How does a binder grip a surface where charged and oily side chains lie side by side? Covering nonpolar groups can pay well, but every charge or backbone polar group taken out of water needs a new partner. That is the problem at this site on a hydrogenase maturation protease from Clostridia, where strands, helices and loops meet, and the binder here is a nanobody. All the structures and binding effects described are calculated, and none has been measured.

Target sequence: MDNFYSDVEQLNKNGFREARKQETILYKILIIGLGNMLMSDDGLGVVALKALYKKYKQHNKISFLDVGTSVLNYVTDIANTETLIAIDAITTGHHAGTIYRIDNKDFDSLGHHYFSLDSHYSSLFETVALSRKLTGFPSRILIYGIEPHTCEVGCFISTHVKKSLKRLLKIVQRDIDSIIFANNKIRR

Starting nanobody: QVQLQESGGGLVQAGSSLRLACAATGSTSNIVEVGWYRQAPGKQRGMVAIIDQGGNTNYADSVKGRFTISRDNAKNTVYLQMNSLKPEDTATYYCHAALFERRTDYRELKTYWGQGTQVTVSS

This is the structural model for those sequences.
């Protein structure tokens, strides 16, 4: 039993997780960034994660995790999360910089075969399915994506994607703020 | 918004072939994936075959080599050619489409189901 808590804290060397040790971990909101920052626009999820961390790092209900390309290794964190927000490059064939949003209802109907392209969706779907079998969580998932311009070797986000990333962050922040407001049960 | 209409089901003997068709109407230009799913009584609905916008396909292990999914973009129709049918292929077959609908700031994923068509394979 106690080993779950230790494993969770030790699994994320590259994440932005809060530096507090806990015996029971339940995240209200866990934001994960997927992708490889050494592969140009494939790293956009991690870049977005870092920007969101700077804005929300003082908020105790929100945790941050850089999962890279290995989301399954973080099943314990995801299984202890009420709301999971994932940010990734998503290729569907629209123009570079197209912004995508997938809500929980549509995620549940897709299955892990939906995104057979270069996205990390199959691994994310498998991890969420396993997490829900283990704990019943996360009860909600939101996925945001941007159509990449290039995923070749490189440490820079393309201009097409960089412009869209600013817009994506506003969309994600709006949804986060809405979730936080509803959880506080105060209408002002 | 998209409407899906399946056709081509029926009662056939084992070893026979059927071709199912899924005709899509409405805002079909945004469809990124179409698939066939099936559900037998008392079973969960399961993926049979899917085809994406680029023509990439994926099949359930139980139908590989027997079933072929294909697309006719001019008719907005996806077909499932079912060869060497077995009694265990008996199910209601559903068409499923996924598309990214335009919103002000982003495209939102939406999914749609057809009403289903019955396939019954007798020994």
């Amino acid at each position: 039993m106690d080993n779950f808590y230790s494993d969770v804290e030790q699994l994320n060397k590259n994440g932005f997780r809060e530096a507090r040790k806990q015996e029971t971990i339940l995240y209200k909101i866990l934001i994960i960034g997927l992708g490889n920052m050494l592969m140009s626009d494939d790293g956009l999820g991690v870049v977005a994660l870092k920007a969101l961390y700077k804005k929300y790092k003082q908020h105790n209900k929100i945790s941050f995790l850089d999962v890279g390309t290995s989301v399954l290794n973080y099943v314990t964190d995801i299984a202890n999360t009420e709301t999971l927000i994932a940010i990734d490059a998503i290729t569907t064939g629209h123009h570079a910089g197209t912004i995508y949003r997938i809500d929980n209802k549509d995620f549940d109907s897709l299955g892990h075969h939906y995104f057979s392209l270069d996205s990390h969706y199959s691994s994310l779907f498998e991890t969420v399915a396993l997490s829900r079998k283990l704990t019943g969580f996360p009860s909600r998932i939101l996925i945001y994506g941007i159509e990449p311009h290039t995923c070749e070797v490189g440490c820079f986000i393309s201009t097409h994607v960089k412009k869209s990333l600013k817009r994506l962050l506003k969309i994600v922040q709006r949804d986060i703020d809405s979730i936080i407001f509803a959880n506080n049960k105060i209408r002002r | 918004q998209v409407q899906l209409q399946e056709s081509g089901g029926g009662l056939v003997q084992a070893g026979s072939s059927l071709r199912l068709a899924c005709a899509a109407t409405g805002s079909t230009s945004n469809i990124v994936e179409v698939g066939w799913y099936r559900q037998a009584p008392g079973k969960q609905r399961g993926m049979v075959a899917i085809i994406d916008q680029g023509g990439n396909t994926n099949y359930a292990d139980s139908v590989k080599g027997r079933f072929t999914i294909s697309r006719d973009n001019a008719k907005n129709t996806v077909y499932l050619q079912m060869n060497s049918l077995k009694p265990e292929d008996t199910a209601t077959y559903y068409c499923h489409a996924a598309l990214f609908e335009r919103r002000t700031d982003y495209r939102e994923l939406k999914t749609y189901w057809g009403q289903g068509t019955q396939v019954t394979v007798s020994s």

Residues are numbered sequentially along each chain, without an antibody scheme. At the start, the binder's CDR3 loop pairs its backbone with the target's strand at Ile99 and Arg101, while the binder's Met47 and Ile50 rest against target His113. Each mutant is compared with the parent, the best design so far.

What happens when the binder's Ile31, in CDR1, changes to Met?

Prediction: The calculation is indifferent. Neither side chain keeps a steady hold on the target, so the swap probably has little to act on. The binder's Asp105 loses a backbone hydrogen bond to target Arg167 at no evident cost.

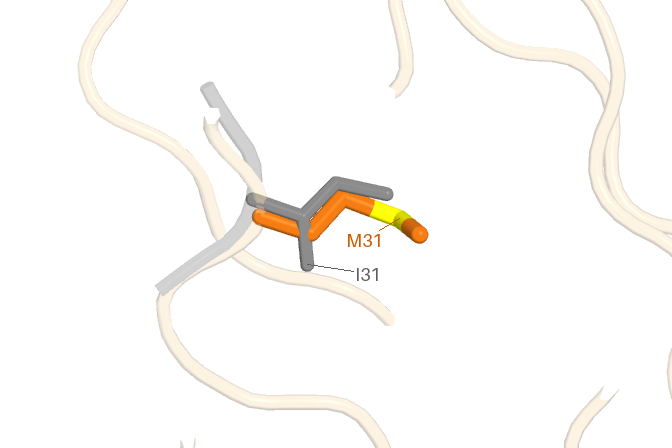
Ile31 to Met, with no target residue near enough to draw; close-ups show the old side chain in gray, the new in orange and target residues in blue. Dashes in these pictures mark polar contacts in a single prediction; some don't hold up in repeat predictions, and the text doesn't count them.

Does changing Ile50 to Leu, in the binder's CDR2, matter?

Prediction: The mutant comes out level with the parent. Ile lies against target His113, whereas its isomer Leu only grazes target Tyr114. That His113 contact seems dispensable.

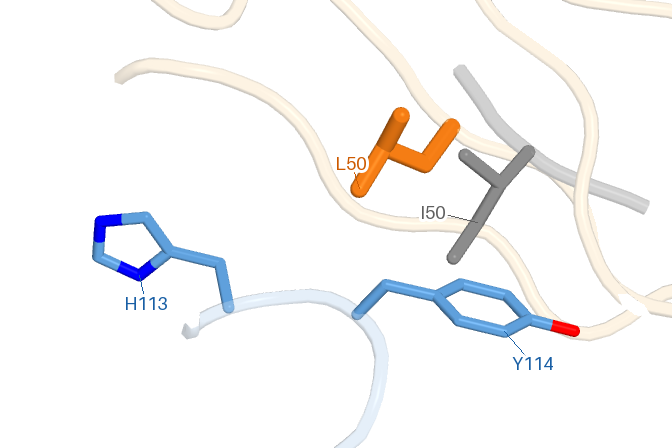
Ile50 to Leu, with target His113 and Tyr114.

How does the binder fare with His96 to Arg, at the base of CDR3?

Prediction: It is neither favored nor disfavored. His brushes target Ser109 and Leu110, while Arg brushes target Asp106 without forming a salt bridge. Neighboring contacts come and go, perhaps cancelling out.

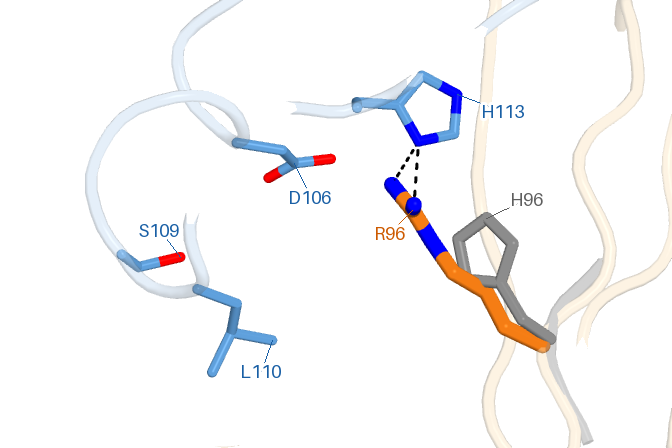
His96 to Arg, with target Asp106, Ser109, Leu110 and His113.

What about Arg107 to Lys, in the binder's CDR3?

Prediction: Little changes. Both residues lie against target His94, Thr98 and Tyr100, and both form backbone hydrogen bonds with target Ile99 and Arg101. Backbone pairing needs no particular side-chain tip, which may explain the tolerance.

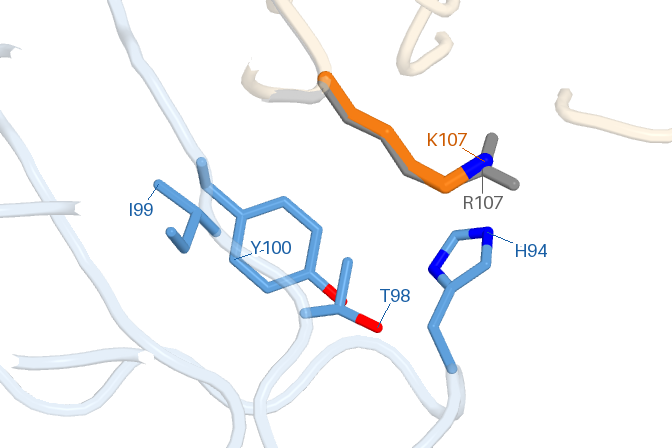
Arg107 to Lys, with target His94, Thr98, Ile99 and Tyr100.

Further along CDR3, what follows from changing the binder's Leu109 to Asp?

Prediction: This edit is strongly disfavored by the calculation. Leu pairs its backbone with target Arg101 and nestles against target Ile102, Asp106 and Leu110. With Asp, the model finds no reliable placement for the binder. A carboxylate probably suits neither the oily neighbors nor the acidic one.

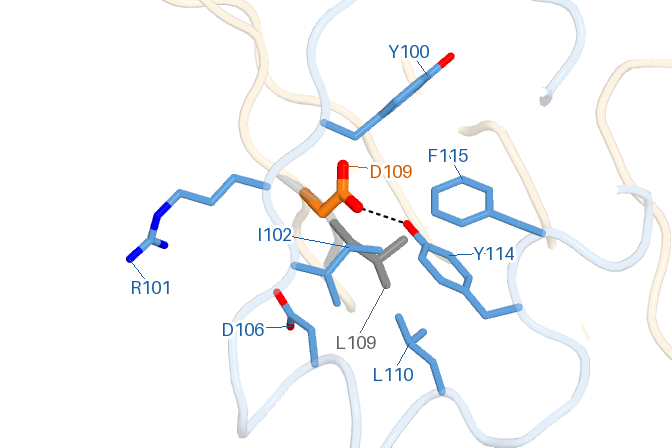
Leu109 to Asp, with target Arg101, Ile102, Asp106 and Leu110.

Suppose the binder takes Asp52 to Tyr in CDR2 together with Phe100 to Trp in CDR3. What then?

Prediction: The calculation favors the pair, and this mutant becomes the parent. Asp52 only skims target Ser116, but Tyr hydrogen-bonds to the backbone of target His113. Trp keeps Phe's contacts with target Thr92, Tyr100 and Ile102, trades Phe115 for His94, and hydrogen-bonds to Tyr114. Larger rings with polar groups plausibly suit this mixed surface, though the credit cannot be divided between the edits.

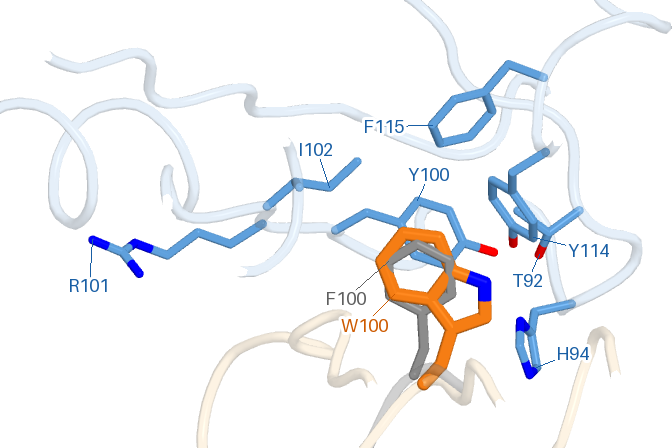
Phe100 to Trp, with target Thr92, His94, Tyr100, Ile102, Tyr114 and Phe115.

What is the effect of Asp105 to Phe with Tyr106 to Arg, adjacent in the binder's CDR3?

Prediction: The mutant is disfavored. Position 105 shifts its contact from target Ile171 to Arg167. Arg106 keeps Tyr's contacts with target Ile99, Arg101 and Ile171, but sets a positive charge beside Arg101. Repulsion may contribute, as may removing an acid near the target's arginines.

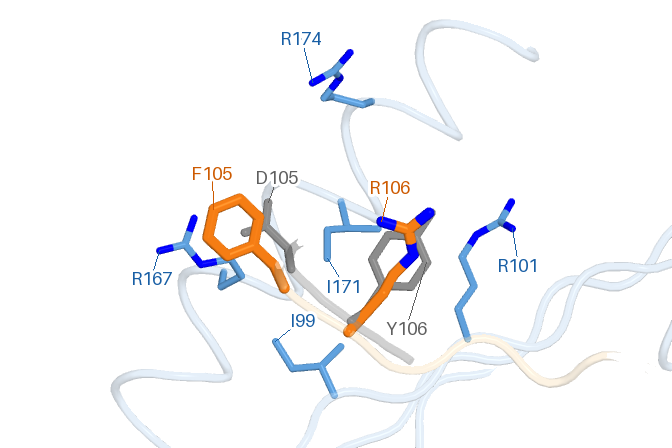
Tyr106 to Arg and Asp105 to Phe, with target Ile99, Arg101, Arg167, Ile171 and Arg174.

Where do Trp100 to Tyr and Glu108 to Lys, both in CDR3, leave the binder?

Prediction: Together they are heavily disfavored. Tyr retains target Thr92 and Tyr100 but loses His94, Ile102 and the hydrogen bond to Tyr114. Glu108 forms a salt bridge with target Arg101, despite nearby Asp103; Lys instead bridges to Asp103 and Asp106 while facing Arg101's like charge. The new salt bridges apparently cannot offset the smaller ring, the lost Arg101 pairing, or both.

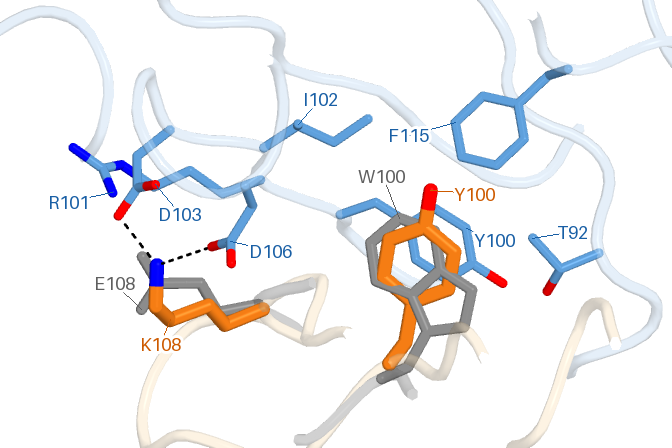
Trp100 to Tyr and Glu108 to Lys, with target Thr92, Tyr100, Arg101, Ile102, Asp103 and Asp106.

How are Tyr106 to Lys and Arg107 to Ile received in the binder's CDR3?

Prediction: The calculation disfavors them sharply. Both positions keep their partners, and the backbone pairing survives, but Lys brings positive charge near target Arg174. Elsewhere, binder contacts with target His113 and Tyr114 are lost. Repulsion is a plausible cause, although the branched Ile could share responsibility.

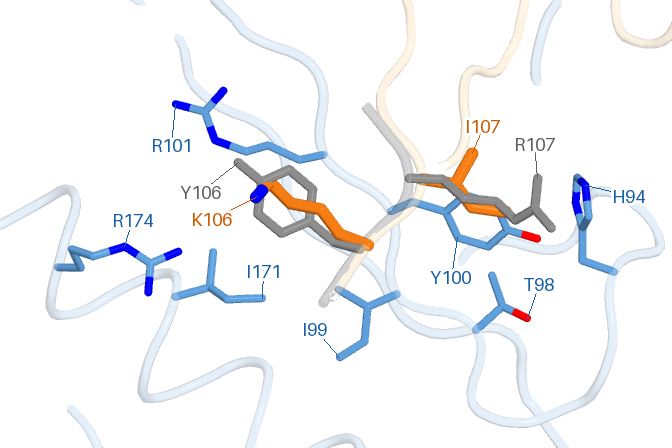
Arg107 to Ile and Tyr106 to Lys, with target His94, Thr98, Ile99, Tyr100, Arg101 and Arg174.

What if the binder's Tyr52 changes to Arg in CDR2, and its Lys110 to Arg in CDR3?

Prediction: This combination is disfavored. Arg52 preserves the hydrogen bond to the backbone of target His113. Arg110, however, loses Lys's salt bridge with target Asp106 and sits near target Lys105. Keeping a charge evidently does not guarantee keeping its partner, though neither edit is tested alone.

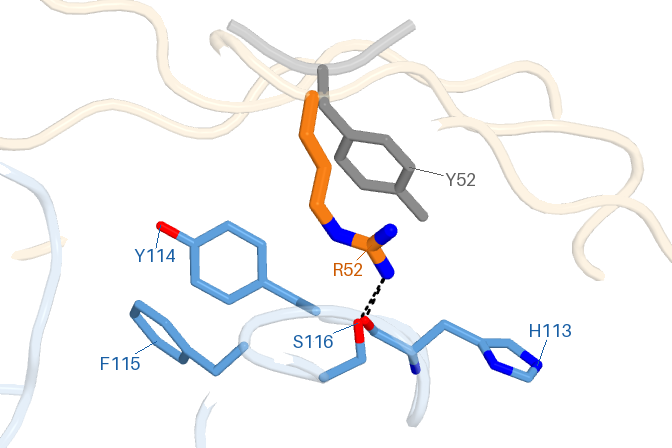
Tyr52 to Arg, with target His113, Tyr114, Phe115 and Ser116.

And at the same binder positions, Tyr52 to Phe with Lys110 to Ser?

Prediction: The calculation again favors the parent. Phe touches target His113 but lacks the hydroxyl to bond with its backbone, and short, neutral Ser hardly reaches target Asp106. Both mutants at these positions lose the Asp106 salt bridge and the tyrosine, so either loss could matter.

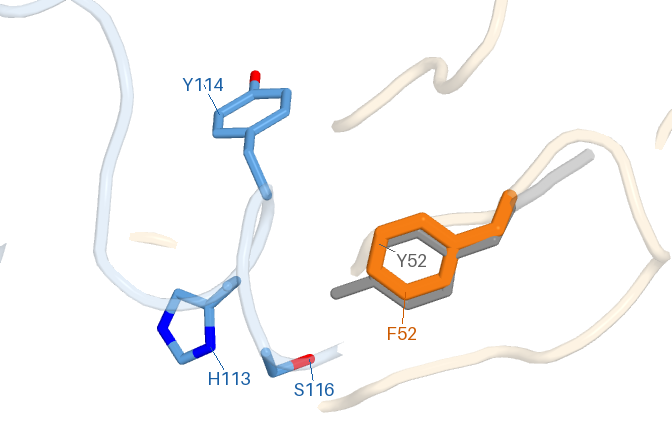
Tyr52 to Phe, with target His113, Tyr114 and Ser116.

Back in CDR3, how does the binder respond to Arg107 to Leu?

Prediction: The result is essentially a tie. Leu keeps the backbone pairing and the contacts with target His94, Thr98 and Tyr100. Since Arg, Lys and Leu all serve, the position seems to offer backbone and a hydrocarbon stem, with charge optional.

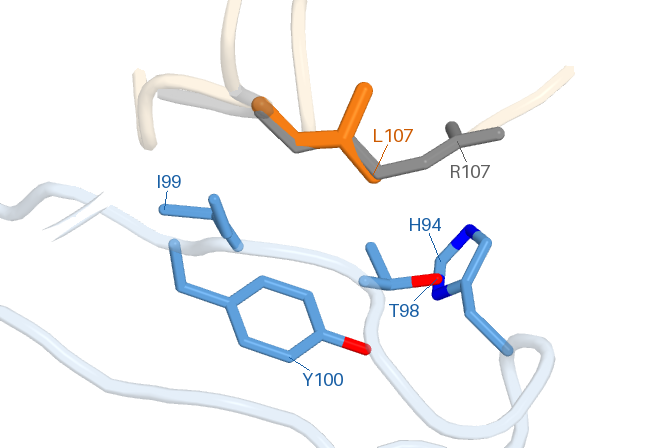
Arg107 to Leu, with target His94, Thr98, Ile99 and Tyr100.

What comes of Glu33 to Gln, in the binder's CDR1?

Prediction: The edit is favored by the calculation and is carried forward in the new parent. Glu rests against target Tyr114, while Gln only lightly touches Leu110, His113 and Tyr114. The contacts alone do not explain the gain. One possibility is that a neutral amide is easier to draw out of water than a carboxylate with no charged partner.

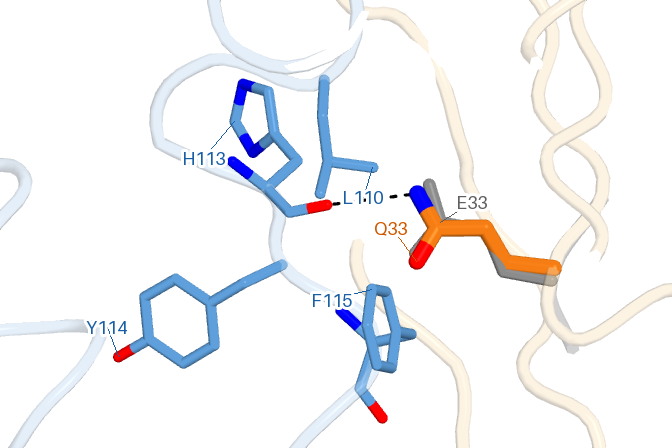
Glu33 to Gln, with target Leu110, His113, Tyr114 and Phe115.

How does the binder do with Ala98 to Gln and Tyr106 to Leu in CDR3?

Prediction: It is disfavored relative to the parent. Where Ala scarcely meets target Leu110, Gln lies against Ser109 and Leu110 and hydrogen-bonds to the backbone of Asp106. Leu106 keeps Tyr's partners, but the binder's Met47 and Ile50 lose target His113. The bulkier Gln may shift the binder, or Leu may be a poor substitute for a ring.

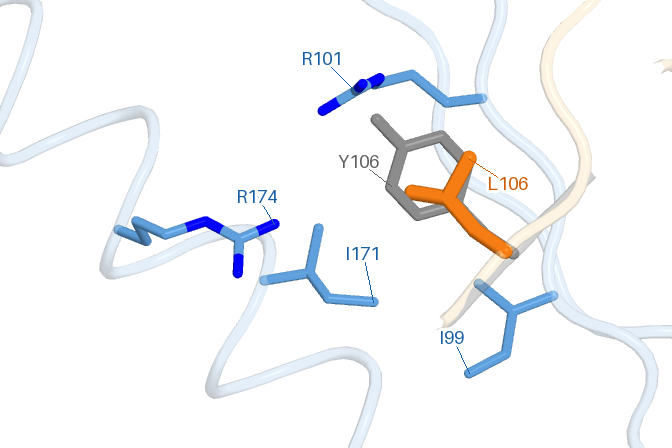
Tyr106 to Leu, with target Ile99, Arg101, Ile171 and Arg174.

What does Trp100 to Met do in the binder's CDR3?

Prediction: The calculation disfavors it by a wide margin. In this parent, Trp spans target Thr92, His94, Tyr100, Ile102 and Phe115, while Met reaches only His94 and Tyr100. This lone edit suggests that the patch needs a broad ring, which a slim, flexible chain cannot replace.

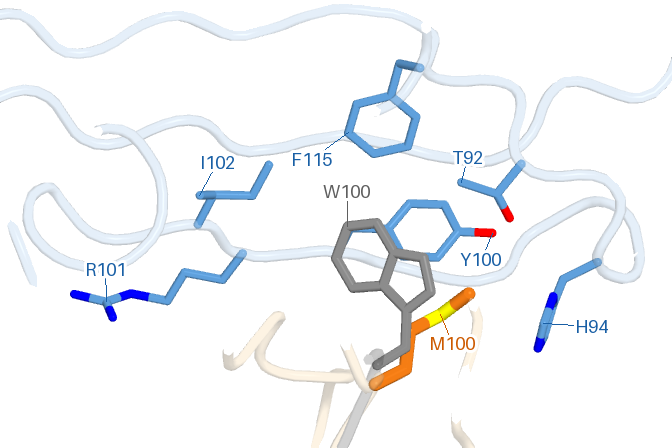
Trp100 to Met, with target Thr92, His94, Tyr100, Ile102 and Phe115.

Consider Leu109 to Phe in the same binder loop. Which way does it go?

Prediction: Phe is disfavored. It keeps the backbone bond to target Arg101 and the contacts with Ile102 and Leu110, and it also reaches Tyr114. Meanwhile, the binder's Thr111 no longer rests against target Asp106. The ring may be the wrong shape for this space, despite its added contact.

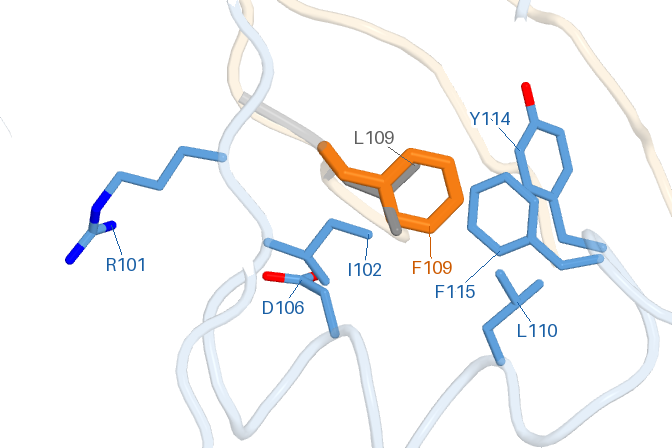
Leu109 to Phe, with target Arg101, Ile102, Asp106, Leu110 and Tyr114.

What results from Tyr106 to Glu alongside Thr111 to His, in the binder's CDR3?

Prediction: This mutant is strongly disfavored. Glu gains a salt bridge with target Arg174 but gives up Tyr's contact with Arg101. Thr111 fits against target Asp106 and Ser109 and hydrogen-bonds to both, whereas His retains only a bond to Asp106. Losing the ring or that compact polar fit may outweigh the new charge pair.

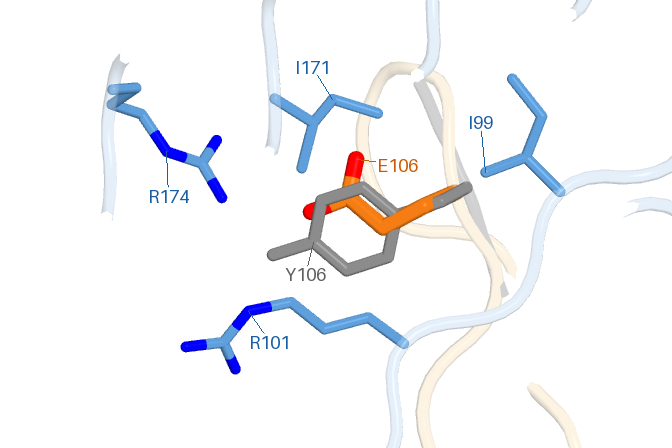
Tyr106 to Glu, with target Ile99, Arg101, Ile171 and Arg174.

How does the binder take Ile50 to Met in CDR2 with Leu109 to Ile in CDR3?

Prediction: The pair is disfavored by a large amount. Met loses target His113 and finds no lasting partner. Ile109 keeps Leu's contacts and adds target Asp106, but the binder's His96 and Thr111 lose their hydrogen bonds to target Ser109. Leu50 loses His113 harmlessly, so branching next to the backbone at 109 is a reasonable suspect, though an unproven one.

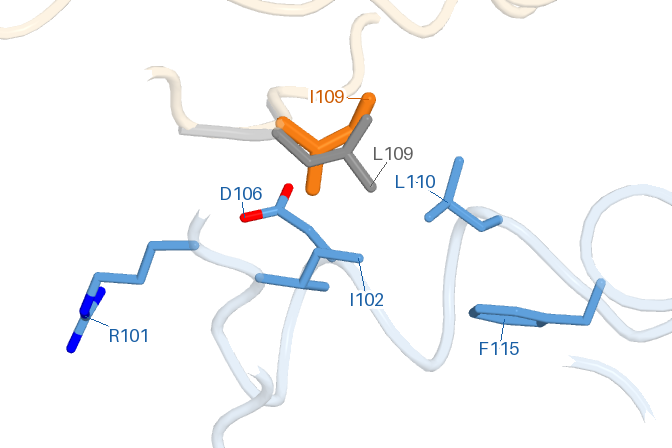
Leu109 to Ile, with target Arg101, Ile102, Asp106, Leu110 and Phe115.

The best design overall carries Glu33 to Gln, Asp52 to Tyr and Phe100 to Trp. The calculation strongly favors it over the start and models its interface with confidence. In that model, the binder's Tyr52 leans against target Phe115, so its earlier hydrogen bond to His113 is not a fixed feature.

Final nanobody: QVQLQESGGGLVQAGSSLRLACAATGSTSNIVQVGWYRQAPGKQRGMVAIIYQGGNTNYADSVKGRFTISRDNAKNTVYLQMNSLKPEDTATYYCHAALWERRTDYRELKTYWGQGTQVTVSS

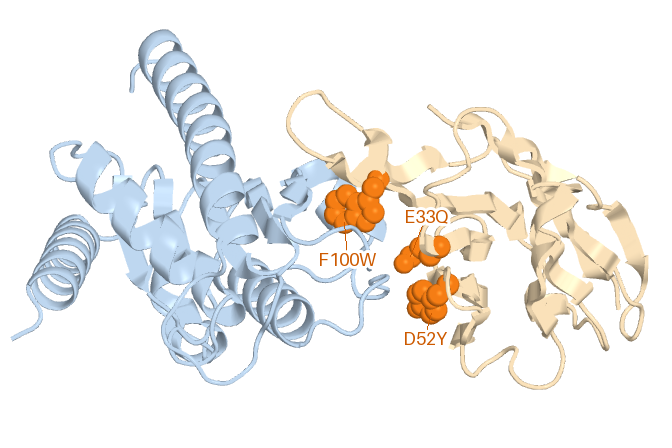
The whole final complex, with the target in pale blue, the binder in pale orange and side chains that differ from the start as orange spheres.

So what does this target want? The predictions favor a CDR3 whose positions 107 and 109 pair backbones with target Ile99 and Arg101. Position 107 accepts Arg, Lys or Leu, but 109 prefers Leu against target Ile102 and Leu110. Position 100 calls for a broad aromatic ring, with Trp covering the patch around target Tyr100 and Ile102. Beside the target's His113 loop, the favored design has Tyr at 52 and neutral Gln at 33.

The predictions also favor keeping the binder's Tyr106 over target Ile99 and Ile171, Asp105 near Arg174, Glu108 opposite Arg101, and Lys110 and Thr111 near Asp106, although these positions change only in paired edits. They argue against a charge or a ring at 109, a slim side chain at 100 and, less certainly, positive charge facing the target's arginines. An added contact or salt bridge is not enough to justify an edit, since several disfavored mutants gain one.